The target is a bacterial transcriptional regulator of the ArsR family: MINKRILDINKALSNATRINILKWLKDPEGNFPPHKDLGHFNDGVCGQNIQIKSGLSQPTISHYLSGMHRAGLLISTRHGKWTYFKRNEKVIKEYLNTLHQEL

The starting design is an 88-residue minibinder: GEREEMFRILVLEVEEGKEDGKSPQETKEDIKEFLFFYGNGDRNAMENAMADAMRYFRERGLEEEYNVLLAVAEDDPDLLAFVERALN

Modelled complex:
């Protein structure tokens, strides 16, 4: 039975840019400049750097990031005034296992 | 522009929420999250985006979208006060 979480993830991954966000976040050091304020990628990449790499507008990236976070694919962490995003590896693994079992 | 794109995304969230069988409460929470990320966690940016969107929806007779945003505001007295002032 396909549940709400799976449908939310399917929608969140419905275009190349959203998939690319997950791929970029697999290797933050290889894909993004260092954060000036935080100095590390332990909690992921700030939303501004994701927007810059994507080349998309702020509303579009915010829509993608909120949908991906709502679906459980991303973990957000706030440091000061900035939000950082990293992959939720547990959810991604569960999603892939569910698709393997159900499809 | 970017404001008009934000308005279109809000309309999309309401329509997709209905298509997906979401309750009004679930759609409200999804919109709160989008606005929070859109404002990059800046309370003032979120408040202004909200007021701009509500004004846009009222001007175009988009009552359902307006009422969802009003419901978002009603959960937060300071936000409600802000949008009431901005829309009057």
């Amino acid at each position: 039975m396909i549940n709400k979480r799976i449908l939310d993830i399917n929608k969140a991954l419905s275009n190349a840019t959203r998939i690319n966000i997950l791929k970029w976040l697999k290797d933050p050091e290889g894909n993004f400049p260092p954060h000036k304020d935080l100095g590390h990628f332990n909690d992921g990449v700030c939303g501004q750097n994701i927007q810059i790499k994507s080349g998309l507008s702020q509303p579009t990236i915010s829509h993608y990031l909120s949908g991906m976070h709502r679906a459980g694919l991303l973990i957000s962490t706030r440091h000061g005034k900035w939000t950082y995003f990293k992959r939720n590896e547990k959810v991604i693994k569960e999603y892939l296992n569910t698709l393997h079992q159900e499809l | 522009g970017e404001r008009e794109e934000m308005f279109r995304i809000l309309v999309l969230e309401v329509e997709e929420g209905k298509e997906d069988g979401k309750s009004p409460q679930e759609t409200k929470e999804d919109i709160k999250e989008f606005l929070f990320f859109y404002g990059n966690g800046d309370r003032n940016a979120m408040e202004n985006a909200m007021a701009d969107a509500m004004r846009y929806f009222r001007e175009r007779g988009l009552e359902e979208e307006y009422n969802v945003l009003l419901a978002v505001a009603e959960d937060d007295p300071d936000l409600l006060a802000f949008v009431e002032r901005a829309l009057n």

The site centres on a target helix carrying Pro59, Ser62, His63, Ser66, His69 and Arg70, beside strands carrying Arg78, Trp82, Thr83 and Phe85. The binder meets it mainly with its first two helices. All structures and binding changes here are computed, and none has been checked by measurement.

## Trial 1: Lys22→Asp

Here is what Lys22→Asp does to the binder: it leaves predicted affinity about the same. This loop lysine lies near the target's Arg70, another positive charge. Aspartate removes that pairing and only grazes the target's Lys4, but the binder's Glu33 loses its salt bridge to Arg70, possibly offsetting any benefit. The starting design remains the current lead.

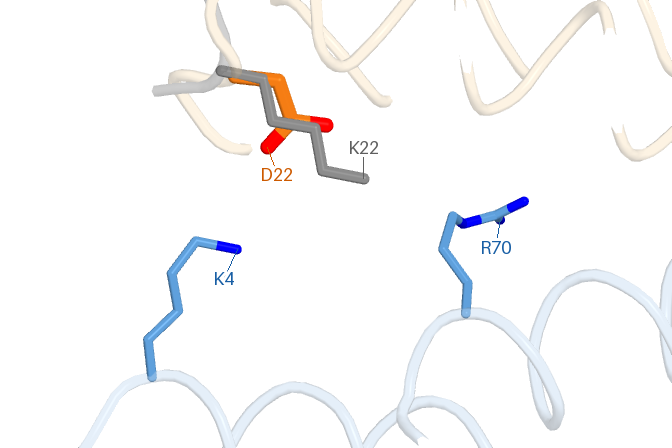
Lys22→Asp, with the old side chain in gray, the new in orange, and target residues Lys4 and Arg70 in blue. In every panel, a dashed line is a polar contact in that particular model; the text goes by what most predictions agree on, which may be fewer bonds.

## Trial 2: Tyr38→Glu

In the Tyr38→Glu variant, the binder's modelled hold is essentially unchanged. Tyrosine, in helix 2, rests against the target's Gln58 and Pro59, with a backbone hydrogen bond to Gln58. Glutamate keeps the Pro59 contact and bonds to the target's Ser62 instead, apparently an even trade. The edit is not kept.

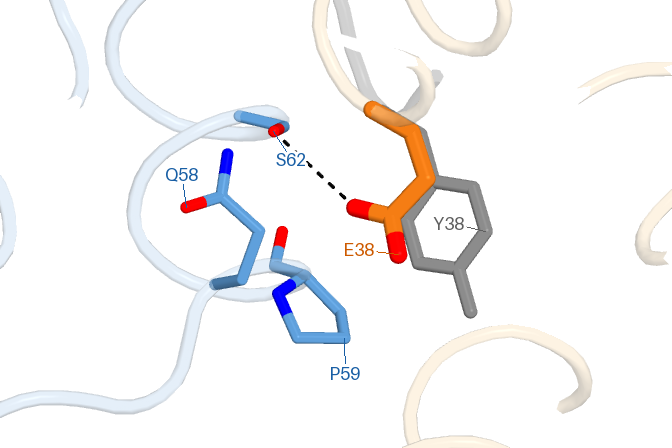
Tyr38→Glu beside target residues Gln58, Pro59 and Ser62.

## Trial 3: Phe34→Asp

With Phe34→Asp, the computed interface is about as good as the current lead's. The helix 2 ring lies against the target's Ser62 and His63, whereas aspartate hydrogen-bonds to His63 and Ser66 and forms a salt bridge with Arg70. Polar contacts seem able to replace packing here, but the current lead stands.

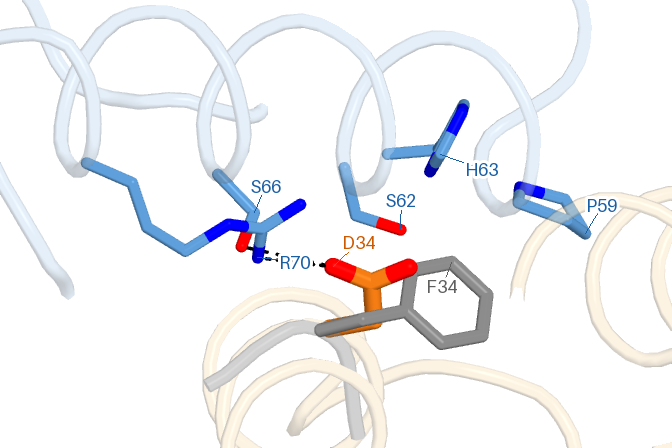
Phe34→Asp among target residues Ser62, His63, Ser66 and Arg70.

## Trial 4: Glu5→Asp

Given Glu5→Asp, binding is expected to improve greatly. At this helix 1 position, both acids hydrogen-bond to the target's Ser57 and Thr60 and touch Pro59. The shorter side chain may let the binder settle differently: its Glu13 gains packing against the target's His63, and its Phe34 against Pro59, although other contacts lapse. This variant becomes the current lead.

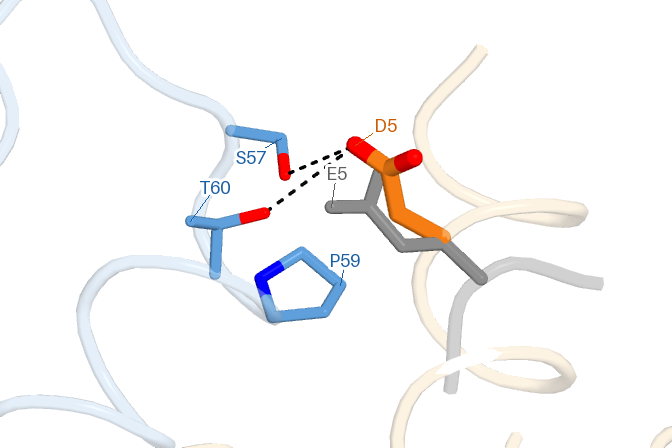
Glu5→Asp with target residues Ser57, Pro59 and Thr60.

## Trial 5: Glu13→Asn

Glu13→Asn is worth a look because it sharply impairs predicted binding. From helix 1, glutamate hydrogen-bonds to the target's His63, packs against it and pairs with Arg70. Asparagine, shorter and neutral, scarcely reaches His63, suggesting that charge, length or both matter. The edit is dropped.

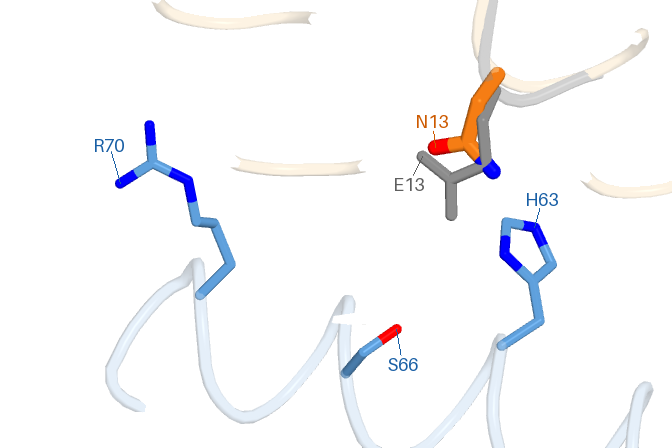
Glu13→Asn facing target residues His63, Ser66 and Arg70.

## Trial 6: Tyr38→Leu

The Tyr38→Leu variant is predicted to engage the target less strongly than the current lead. Leucine still touches the target's Gln58 and Pro59 and adds Ser62, but the backbone hydrogen bond to Gln58 disappears. Since glutamate is tolerated in the starting design, this position may need some hydrogen bonding alongside packing. Tyrosine stays.

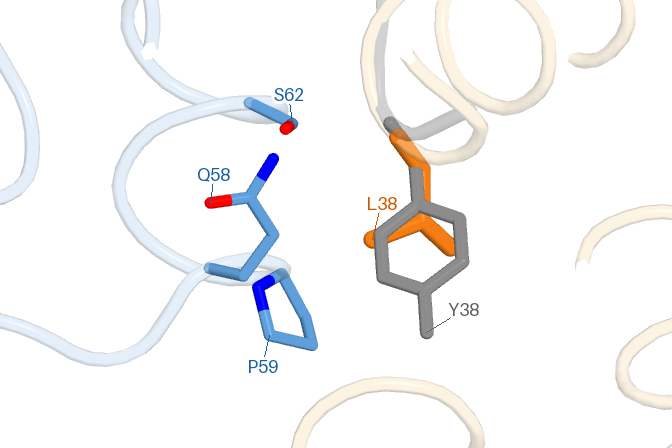
Tyr38→Leu beside target residues Gln58, Pro59 and Ser62.

## Trial 7: Gly39→Arg

Here is what Gly39→Arg does: it raises predicted affinity. Glycine, at the end of helix 2, has no lasting target contact. Arginine hydrogen-bonds to the target's Thr83 and the backbone of Lys81, which plausibly outweighs its approach to the target's positive Arg78. The edit joins Asp5 in the current lead.

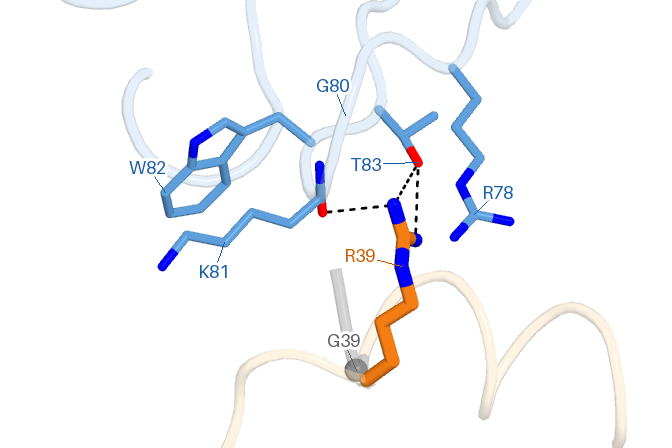
Gly39→Arg near target residues Arg78, Lys81 and Thr83.

## Trial 8: Arg39→Lys

In the Arg39→Lys variant, the binder's computed hold is far weaker. Lysine lies against the target's like-charged Arg78 and loses the bonds to Lys81 and Thr83. Arginine's advantage therefore seems to come from its branched, hydrogen-donating guanidinium group more than from charge alone. Arginine is retained.

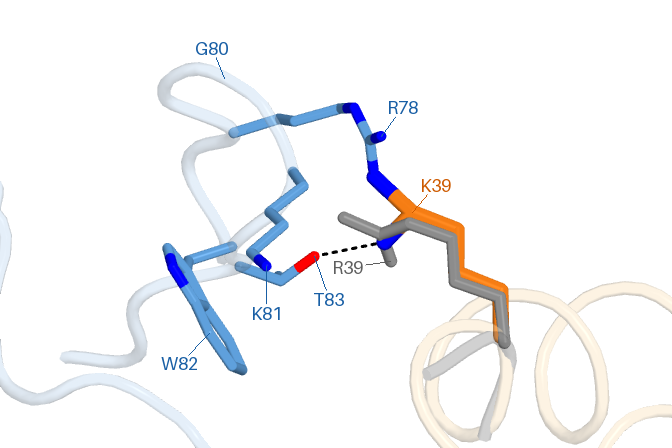
Arg39→Lys near target residues Arg78, Lys81 and Thr83.

## Trial 9: Phe37→His

With Phe37→His, the modelled interface is much worse than the current lead's. From helix 2, phenylalanine nestles among the target's Leu65, Ser66, His69, Thr83 and Phe85, spanning helix and strand. Histidine touches Ser62, Ser66 and Phe85 but loses the rest. A smaller, more polar ring probably suits this partly hydrophobic patch poorly, and the edit is discarded.

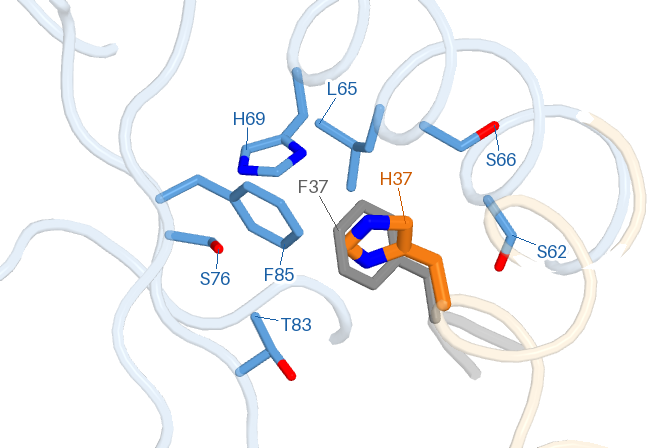
Phe37→His among target residues Leu65, Ser66, His69, Thr83 and Phe85.

## Trial 10: Ala45→Val

Given Ala45→Val, binding is expected to improve. Neither residue makes steady target contact from this helix 3 position, and elsewhere the binder's Asp5 merely loses its packing against the target's Pro59. The contacts do not explain the gain. Val45 joins Asp5 and Arg39 in the current lead.

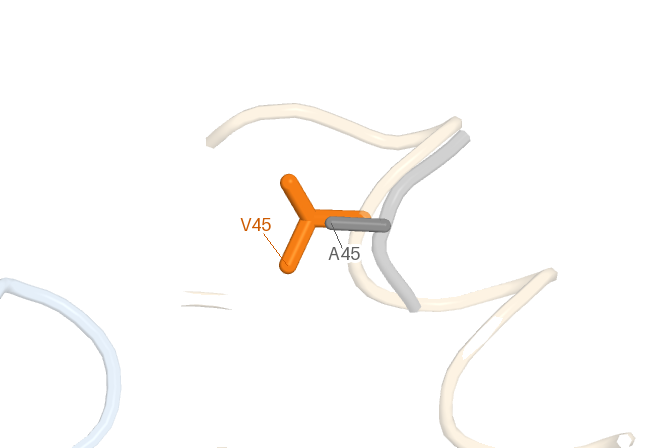
Ala45→Val, with no target residue close enough to draw.

## Trial 11: Phe37→Ile

Phe37→Ile is worth a look because it weakens predicted binding. Isoleucine keeps contact with the target's Leu65, Ser66 and Phe85, but loses His69, Thr83 and the backbone hydrogen bond to Ser62. Hydrophobicity alone appears insufficient without the reach of a broad, flat ring. Phenylalanine stays.

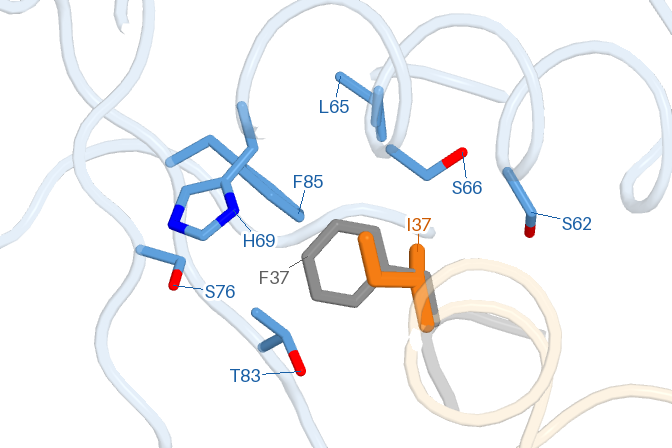
Phe37→Ile among target residues Ser62, Leu65, His69, Thr83 and Phe85.

## Trial 12: Asp30→Trp

The Asp30→Trp variant is modelled as engaging the target less strongly than the current lead. Aspartate, in helix 2, holds the target's Arg70 through a salt bridge, a backbone hydrogen bond and packing. Tryptophan offers only packing, so bulk seems a poor substitute for opposite charge. The edit is set aside.

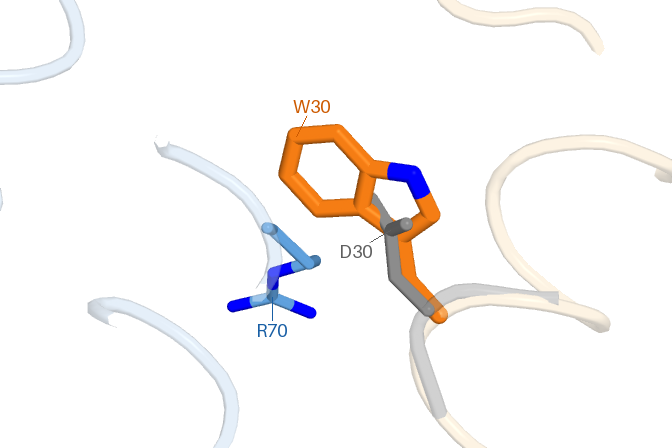
Asp30→Trp next to the target's Arg70.

## Trial 13: Asn40→Glu

Here is what Asn40→Glu does: it lowers predicted affinity. In the loop after helix 2, both residues lean on the target's Trp82, but the hydrogen bond moves from the target backbone at Lys81 to that at Thr83. Asparagine's amide can donate hydrogen bonds, unlike a carboxylate, which may suit this spot better. Asparagine is retained.

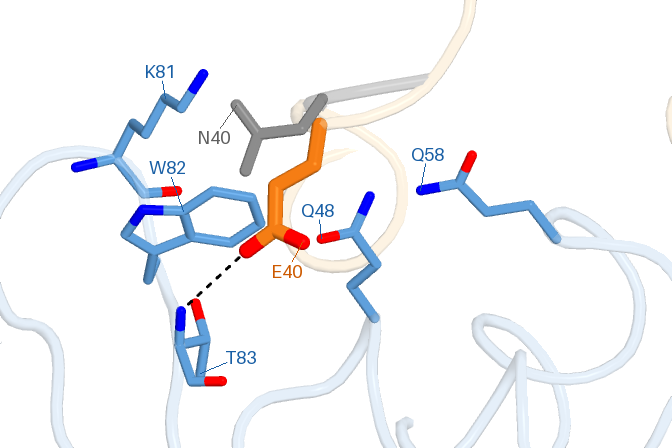
Asn40→Glu with target residues Lys81, Trp82 and Thr83.

## Trial 14: Arg39→Glu

In the Arg39→Glu variant, the binder's predicted hold is weaker. Glutamate gains a salt bridge to the target's Arg78 but gives up the hydrogen bonds to Lys81 and Thr83. As with lysine, losing those bonds is the likely cost, and a complementary charge does not repay it. The current lead stands.

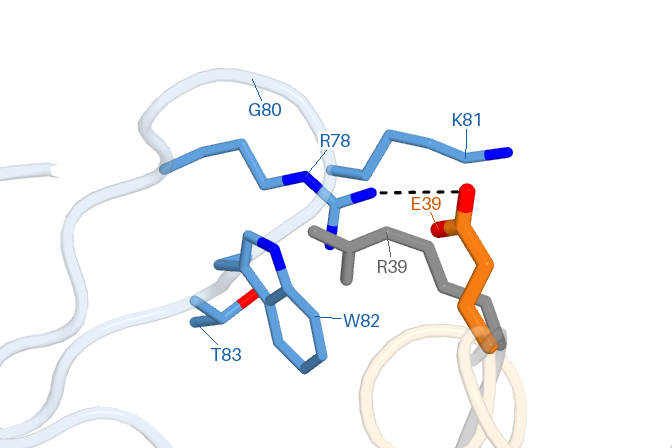
Arg39→Glu near target residues Arg78, Lys81 and Thr83.

## Trial 15: Glu33→His

With Glu33→His, the computed interface roughly matches the current lead's. At this helix 2 position, both side chains hydrogen-bond to the target's Ser66 and His69, and histidine adds packing against Ser66 and Arg70. Preserving the bonds may matter more than the negative charge. The edit is not carried forward.

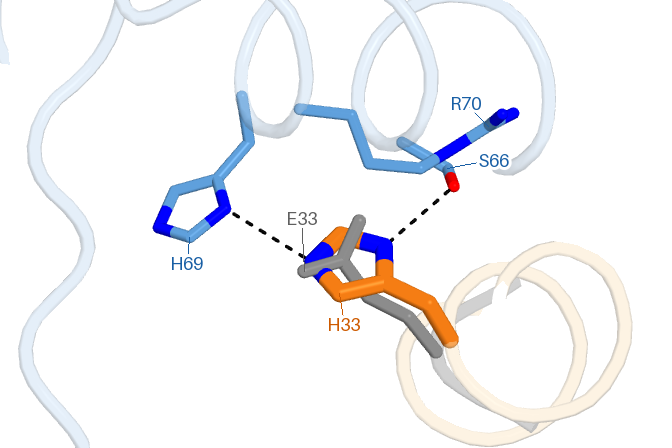
Glu33→His facing target residues Ser66, His69 and Arg70.

## Trial 16: Phe37→His

Given Phe37→His, now in a binder carrying Val45, binding is expected to be greatly diminished. Histidine again keeps the backbone hydrogen bond to the target's Ser62 while losing Leu65, His69 and Thr83. This supports the inference that the patch needs phenylalanine's fuller packing, and the edit is dropped.

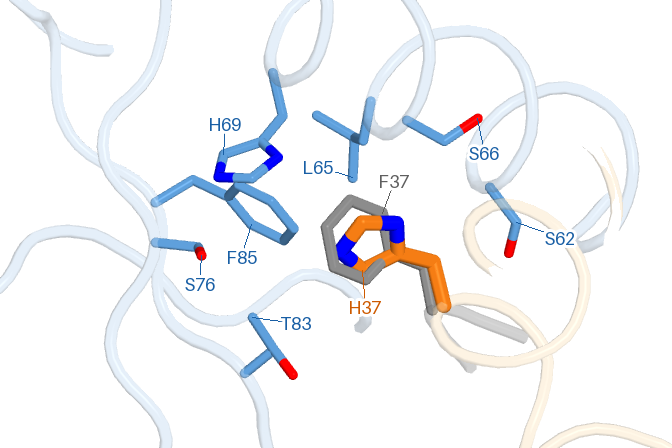
Phe37→His among target residues Ser62, Leu65, His69, Thr83 and Phe85.

## What the target wants

The best design combines Glu5→Asp, Gly39→Arg and Ala45→Val. Its interface is modelled with confidence, and it is predicted to bind far better than the starting design.

Its sequence is: GEREDMFRILVLEVEEGKEDGKSPQETKEDIKEFLFFYRNGDRNVMENAMADAMRYFRERGLEEEYNVLLAVAEDDPDLLAFVERALN

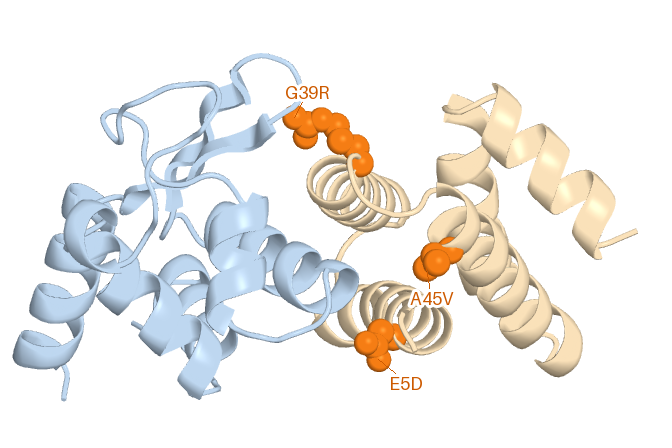
The final complex, with the target in pale blue, the binder in pale orange, and side chains that differ from the start as orange spheres.

Along the target helix, the predictions favor well-placed acids on the binder: a short Asp5 by the target's Ser57, Glu13 reaching His63 and Arg70, and Asp30 paired with Arg70. Between helix and strand, they favor the large nonpolar ring of the binder's Phe37. Near the target's Lys81 to Thr83, they favor the hydrogen-bond donors Arg39 and Asn40. The binder's Val45 is also preferred, for reasons the contacts leave open.

Binder positions 22, 33 and 34 each tolerate the replacement tried, and position 38 accepts tyrosine or glutamate but fares worse with leucine. The predictions argue against asparagine at 13, tryptophan at 30, histidine or isoleucine at 37, and glutamate at 40. At 39 they disfavor both lysine and glutamate, suggesting that a side chain there should be chosen for the hydrogen bonds it can make before its charge.